# Designing a minibinder against a DUF5348 protein

The target is the DUF5348 domain-containing protein from Chloroflexi bacterium RBG_16_50_9.

Target sequence: MNNLMVKCYSGYTNAEEPRSFEWGGVTREVTDVLSVWQEPGGRHFKVRTEDNKYFELCYNETEERWSLIG

Starting binder: NPLSRKEARERAERVRDEILKTGKASVKEVLDAIRAAVEAEPSEYIRSAYNFVKNSSDEDEPEMFVSVLDSVIEELQ

Predicted complex (target, then binder):
């Protein structure tokens, strides 16, 4: 898992719904959060970005870090 | 031997077109196409797309799989 810079609506790094993230040298704006679920490793989000691409993000509550799953 | 970029792109196009035609997607068939694409063009995004679909279900919206494949196809241009 890589450390991912994610901005959320009401704060940074707090497992609230992601608004944007930086990956591949690009800031990617989230237009839709398609699903949210909890796993032992953290809280997962499937999102669609404004360039119509899909990503799965994970917020690890213990380490307080975001990562890109795919 | 891995497929060429063109062959991998055409395979992804065929899978995408089948989803558009039938309204149904198979995670297995989408993963097979993206795996061939990773081997032809090991881009950061194509690897990310593979992992995204690996965690998806056949019951997810077919439009989602079409959009993922379109993005992979663009990377293989």
């Amino acid at each position: 898992m890589n450390n991912l810079m994610v901005k959320c609506y009401s704060g940074y790094t707090n497992a609230e719904e992601p608004r944007s993230f930086e990956w591949g040298g690009v800031t990617r704006e989230v237009t839709d959060v398609l699903s949210v679920w909890q796993e032992p490793g953290g809280r997962h989000f499937k999102v669609r970005t404004e360039d119509n691409k899909y990503f799965e993000l994970c917020y690890n509550e213990t380490e307080e870090r975001w990562s890109l799953i795919g | 031997n891995p497929l060429s970029r063109k062959e991998a792109r055409e395979r992804a196009e065929r899978v995408r077109d089948e989803i558009l035609k039938t309204g149904k997607a198979s995670v297995k068939e989408v993963l097979d196409a993206i795996r061939a694409a990773v081997e032809a063009e090991p881009s950061e995004y194509i690897r990310s797309a593979y992992n995204f679909v690996k965690n998806s279900s056949d019951e997810d919206e077919p439009e989602m799989f079409v959009s993922v494949l379109d993005s992979v196809i663009e990377e293989l241009q």

All structures and binding outcomes here are computational predictions, and none comes from an experiment.

## Helix 3 and the target's strands

The first step, Y45N in the binder's helix 3, is predicted to reduce affinity sharply. The tyrosine rests against target K53 and F55, whereas the asparagine variant has no reliably modelled binding mode. A short polar amide probably cannot cover the surface that the ring covers. The starting design remains the current lead.

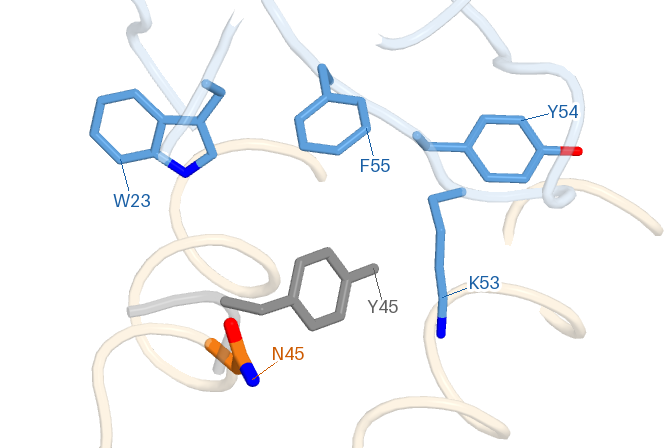
Y45N beside target W23, K53, Y54 and F55, with the old side chain gray, the new one orange and target residues blue. Here and below, any dashes link polar atoms that lie close in one sampled model; only those that persist from model to model count as bonds in the text.

With the start as the baseline, A49L+N55H raises predicted affinity and becomes the current lead. Binder A49 has no steady partner, while L49 grazes target Y54. H55 keeps the asparagine's hydrogen bond to target E56, and adds packing on target W37 and a backbone hydrogen bond to target K46.

Nearby, the helix gains contacts with target L68, I69 and G70, while binder Y45 leaves target K53 and binder S48 loses target W23 and its bond to the target backbone. The histidine ring plausibly suits the flat tryptophan, but neither change can be credited alone.

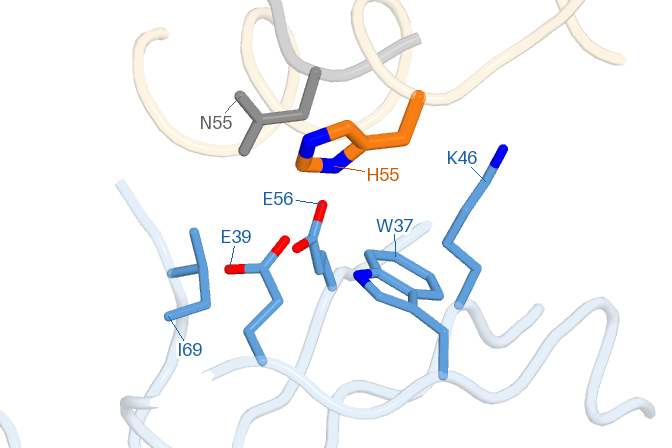
N55H with target W37, E39, K46, E56 and I69.

With F52H, the binder is expected to bind far less tightly. F52 sits among target L34, K46, Y54 and F55, and with histidine the binder cannot be placed with confidence. This largely nonpolar patch seems poorly served by a smaller, more polar ring, so F52 stays.

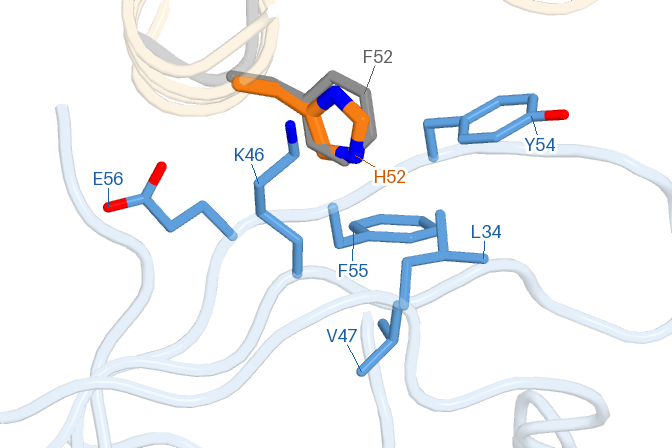
F52H among target L34, K46, Y54 and F55.

## Around target Y54 and F55

The S67A substitution, in helix 4, is predicted to be roughly neutral and is not adopted. Alanine gives up the serine's hydrogen bond to target N52 but still lies against target Y54, while binder F52 trades target L34 for E56. The bond seems to be worth little, perhaps because water can satisfy the same groups.

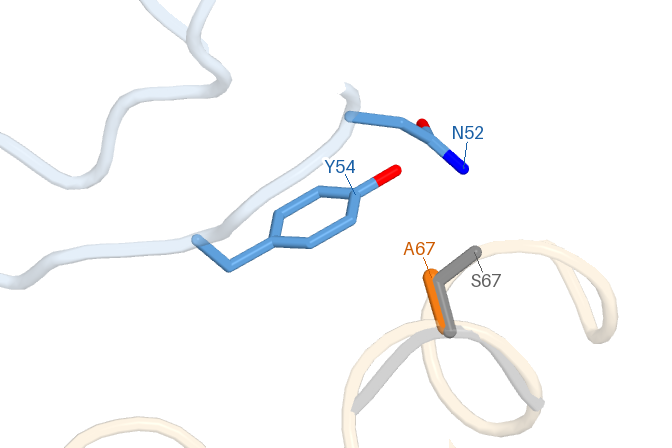
S67A next to target N52 and Y54.

Relative to the current lead, L49I in helix 3 lowers computed affinity. The leucine's light touch on target Y54 disappears, as does a hydrogen bond from binder Y45 to that residue's backbone. Isoleucine branches close to the main chain and may alter how the helix sits. L49 is kept.

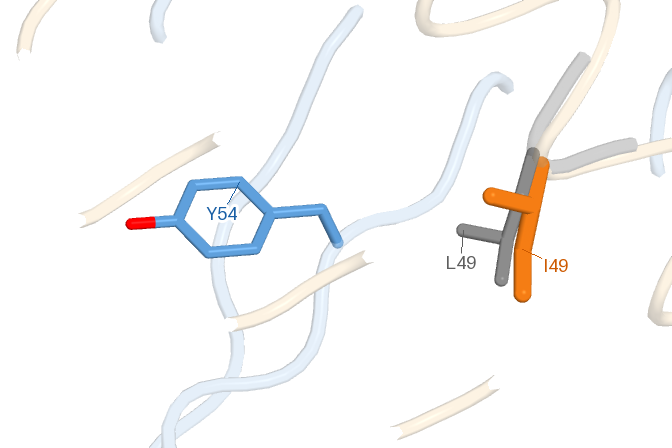
L49I near target Y54.

With Y45L, binding is expected to be much weaker. In the current lead, Y45 both packs against target F55 and hydrogen-bonds to the backbone of target Y54, whereas leucine only brushes target W23 and F55. Binder F52 also loses target L34. Hydrophobicity alone appears insufficient here, and the tyrosine, with its reach and hydroxyl, stays.

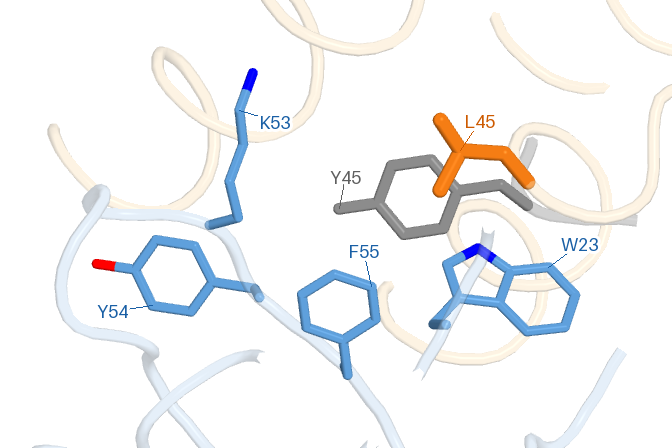
Y45L with target W23, K53, Y54 and F55.

## Helix 3 and target L68 to G70

The Y45K+S48E substitutions greatly reduce predicted affinity and are dropped. Before the change, Y45 engages target Y54 and F55, and S48 meets target L68. Afterwards, no dependable bound arrangement emerges. Burying charges against nonpolar residues is probably costly, although losing the tyrosine could be explanation enough.

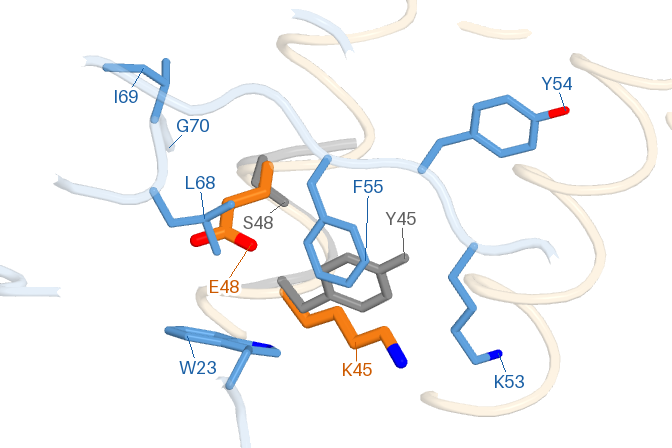
Y45K+S48E overlaid on the earlier design's pose, near target W23, Y54, F55 and L68.

Against the current lead, S48P+N51D lowers modelled affinity steeply and is also dropped. P48 still meets target L68, and D51 keeps target I69 while adding G70. The losses lie elsewhere: binder Y45 lets go of target Y54 and F55, and binder R47 leaves target G70. Proline may distort the helix and displace the tyrosine, but its effect cannot be separated from that of the new charge.

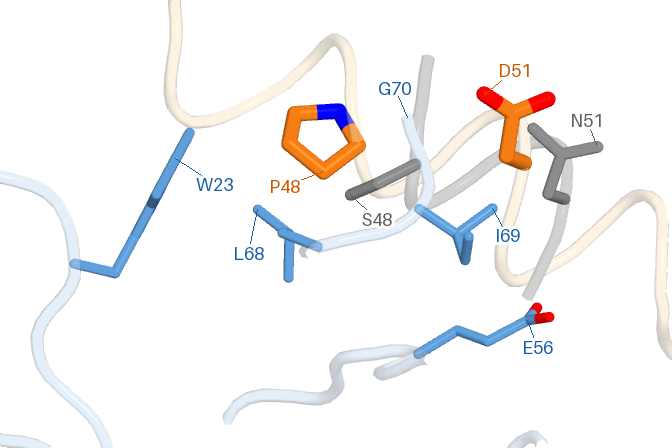
S48P+N51D with target W23, E56, L68, I69 and G70.

With R47T+F52W, the binder is expected to bind much less tightly. T47 touches target G70 as arginine does. W52 keeps the phenylalanine's partners and adds target E56 and a backbone hydrogen bond to target K46, while binder L49 settles against target Y54. These contacts do not explain the loss, which shows that a fuller interface need not fare better. Neither change is kept.

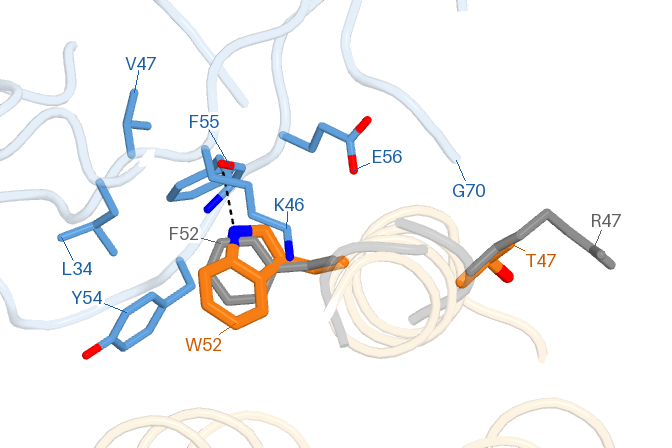
R47T+F52W with target L34, K46, Y54, F55, E56 and G70.

## Helix 4 and target N52 to Y54

The V68L substitution is predicted to reduce affinity. Either side chain rests on target Y54, but contacts shift over in helix 3, with gains at target K53 and E56 and losses at target L34 and I69, among other adjustments. The longer leucine may nudge the whole binder into a poorer fit. V68 is retained.

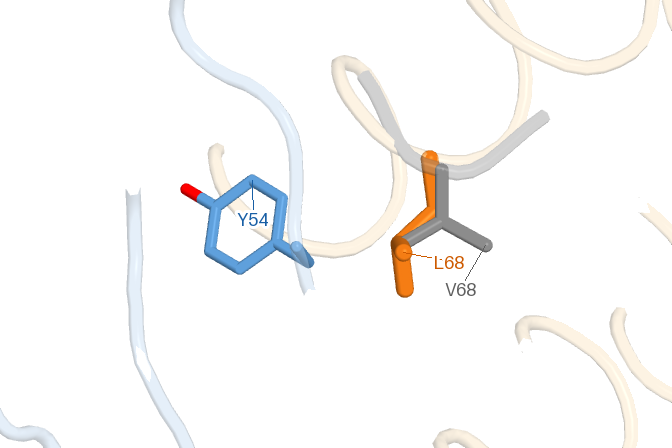
V68L against target Y54.

Compared with the current lead, S67P+S71L lowers predicted affinity by a wide margin. The serines hydrogen-bond to target N52 and K53 respectively, and the variant yields no trustworthy complex. Since alanine is tolerated at binder position 67, losing that bond is an unlikely cause. Proline disrupting helix 4, leucine replacing the lysine's polar partner, or both are more plausible. The serines stay.

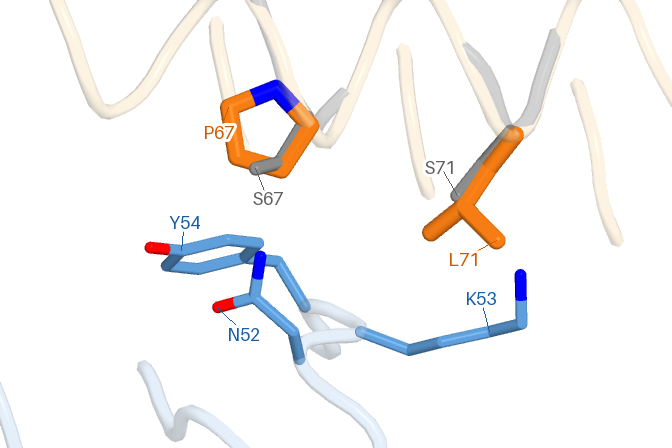
S67P+S71L overlaid on the earlier design's pose, beside target N52, K53 and Y54.

With S71G, the binder is expected to bind less tightly. The hydrogen bond to target K53 goes, and glycine finds no lasting contact. Elsewhere, binder L49 leans on target Y54 and binder R47 leaves target G70. Both the missing hydroxyl and glycine's low helix propensity may contribute, and the change is discarded.

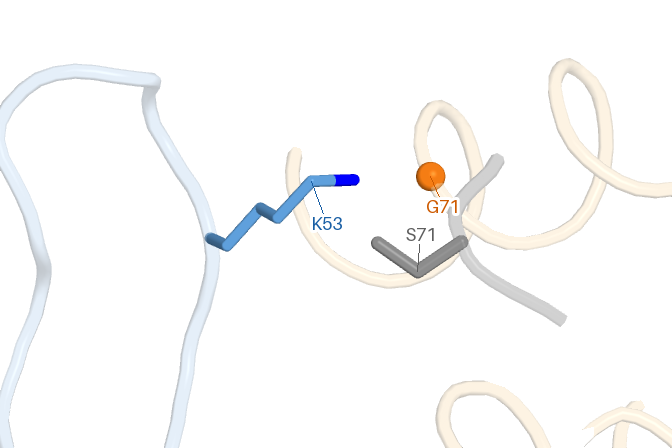
S71G near target K53.

## Beside target G70 and K46

The R47Y substitution in helix 3 reduces computed affinity and is not carried forward. Tyrosine lies against target G70 just as arginine does, and the only contact lost is between binder F52 and target L34. That contact also vanishes in the neutral S67A step, so the cause remains unclear.

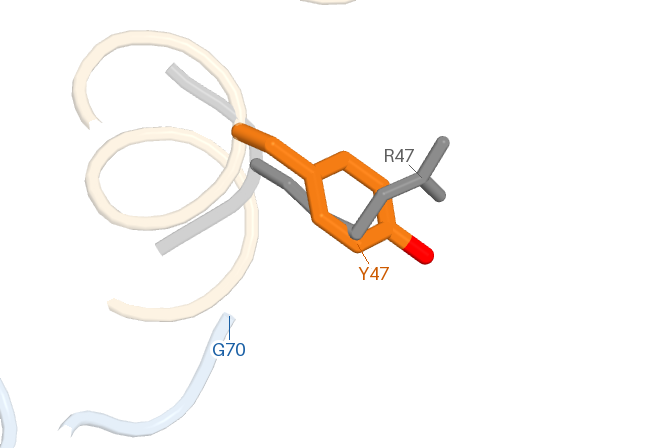
R47Y beside target G70.

With the current lead as the baseline, S56W lowers predicted affinity drastically. This serine, in the loop after helix 3, hydrogen-bonds to target K46, and with tryptophan the binder's placement becomes uncertain. The bulky indole lacks the hydroxyl's acceptor and probably crowds the site. S56 stays.

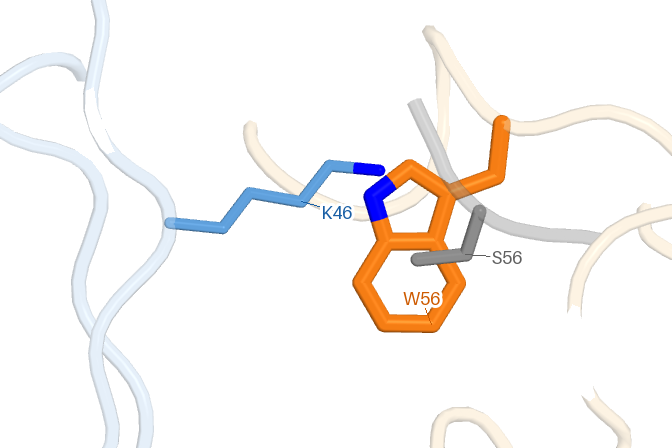
S56W next to target K46.

With D60E, the binder is expected to bind about as tightly. The loop aspartate only just reaches target K46, while the longer glutamate forms a salt bridge with it. The attraction may be offset by the cost of shedding water and ordering flexible side chains. The current lead keeps D60.

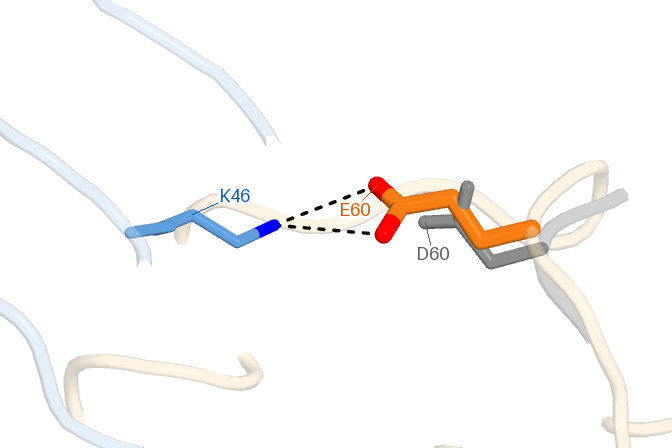
D60E with target K46.

## The face spanning target W23, F55 and L68

The S48V substitution in helix 3 is predicted to enhance affinity. Valine keeps the serine's contact with target L68 and also reaches target F55. Binder Y45 regains target K53, while binder R47 leaves target G70. A compact nonpolar side chain probably fills the space between these hydrophobic residues better than a hydroxyl does. S48V joins A49L+N55H in the current lead.

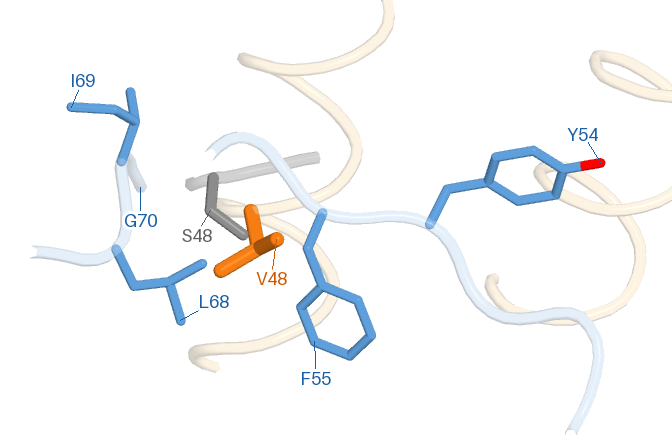
S48V among target Y54, F55, L68, I69 and G70.

Against this new baseline, Y45N+H55N lowers modelled affinity severely and is rejected. Y45 engages target W23, K53, F55 and the Y54 backbone, whereas N45 merely skims W23. N55 retains the hydrogen bonds to target K46 and E56 but loses target W37, and binder V48 slips off target F55. The first step suggests that Y45N could account for much of the damage, leaving the histidine's share unknown.

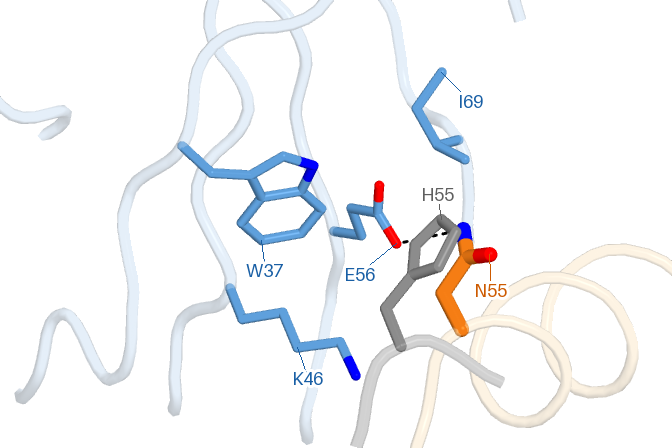
H55N with target W37, K46, E56 and I69.

With F52P+S71E, binding is expected to be far weaker. P52 touches target Y54, F55 and E56 but loses the ring's contacts with target L34 and K46, and binder Y45 comes away from target K53, Y54 and F55. In helix 4, E71 replaces the serine's hydrogen bond to target K53 with a salt bridge. Losing the ring and straining helix 3 probably outweigh any benefit from that bridge, though neither change is tested alone. Both are dropped.

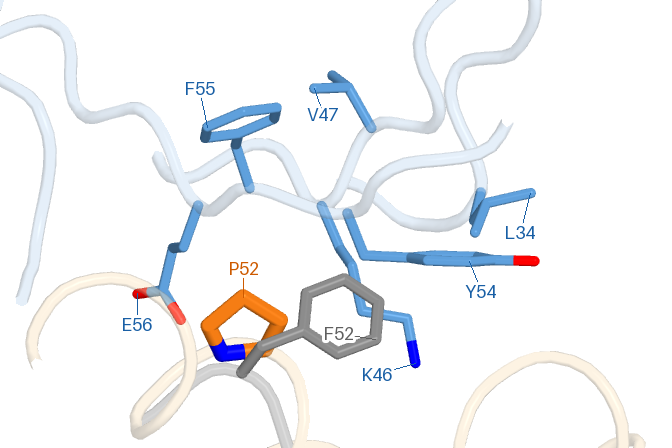
F52P among target L34, K46, Y54, F55 and E56.

The E44P+V48L substitutions reduce predicted affinity and are not kept. P44 rests on target W23 as the glutamate does. L48 retains the valine's partners and extends to target W23 and G70, while binder F52 loses target L34. Leucine may overfill the space, or replacing the glutamate with proline may carry its own cost. This step cannot distinguish the two.

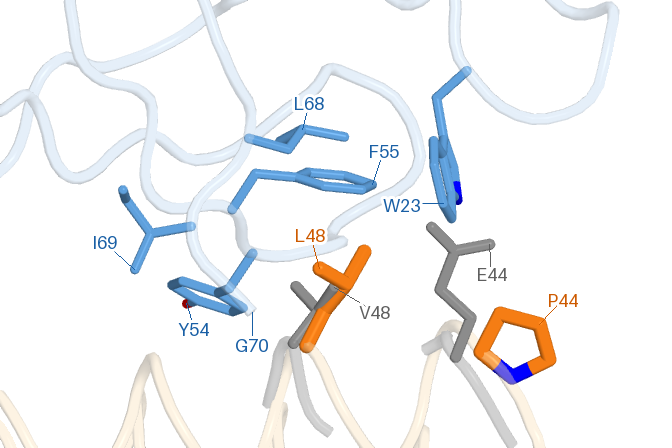
E44P+V48L with target W23, F55, L68 and G70.

## The interface as a whole

The best design carries S48V+A49L+N55H. It is predicted to bind far better than the start, and its interface is modelled with confidence.

Final binder: NPLSRKEARERAERVRDEILKTGKASVKEVLDAIRAAVEAEPSEYIRVLYNFVKHSSDEDEPEMFVSVLDSVIEELQ

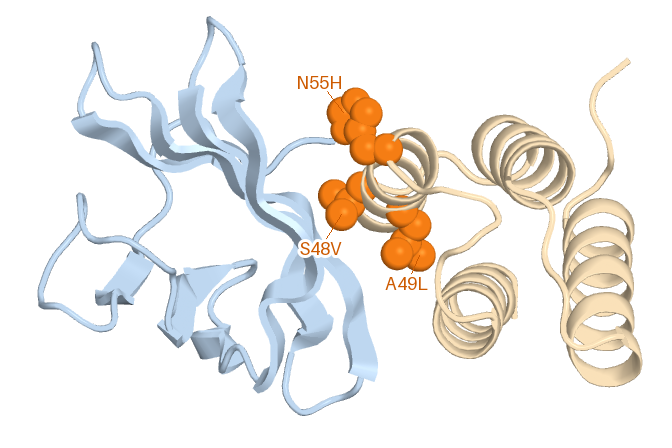
The final complex, with the target pale blue, the binder pale orange and the side chains changed by S48V+A49L+N55H as orange spheres.

The predictions favor a binder anchored by aromatic residues on helix 3. Position 45 suits tyrosine, which covers target W23, K53 and F55 and bonds to the backbone of target Y54. Position 52 suits phenylalanine, set among target L34, K46, Y54 and F55. Around these, the models prefer a compact hydrophobic valine at 48, against target F55 and L68, and leucine over isoleucine at 49. Histidine at 55 reaches target W37 and E56, although its benefit is seen only together with L49.

In the loop and helix 4, the predictions favor small polar serines at 56 and 71, as partners for target K46 and K53, and valine over leucine at 68, which shares target Y54 with binder M64. Binder position 60 tolerates glutamate and 67 tolerates alanine, while 47 does better with arginine than with tyrosine.

They argue against replacing either aromatic anchor or adding bulk at binder position 56. Prolines in the interface helices and new charges facing the nonpolar patch also look unfavorable, though both appear only in combined changes. On this target, an extra contact or salt bridge is not in itself a sign of tighter predicted binding.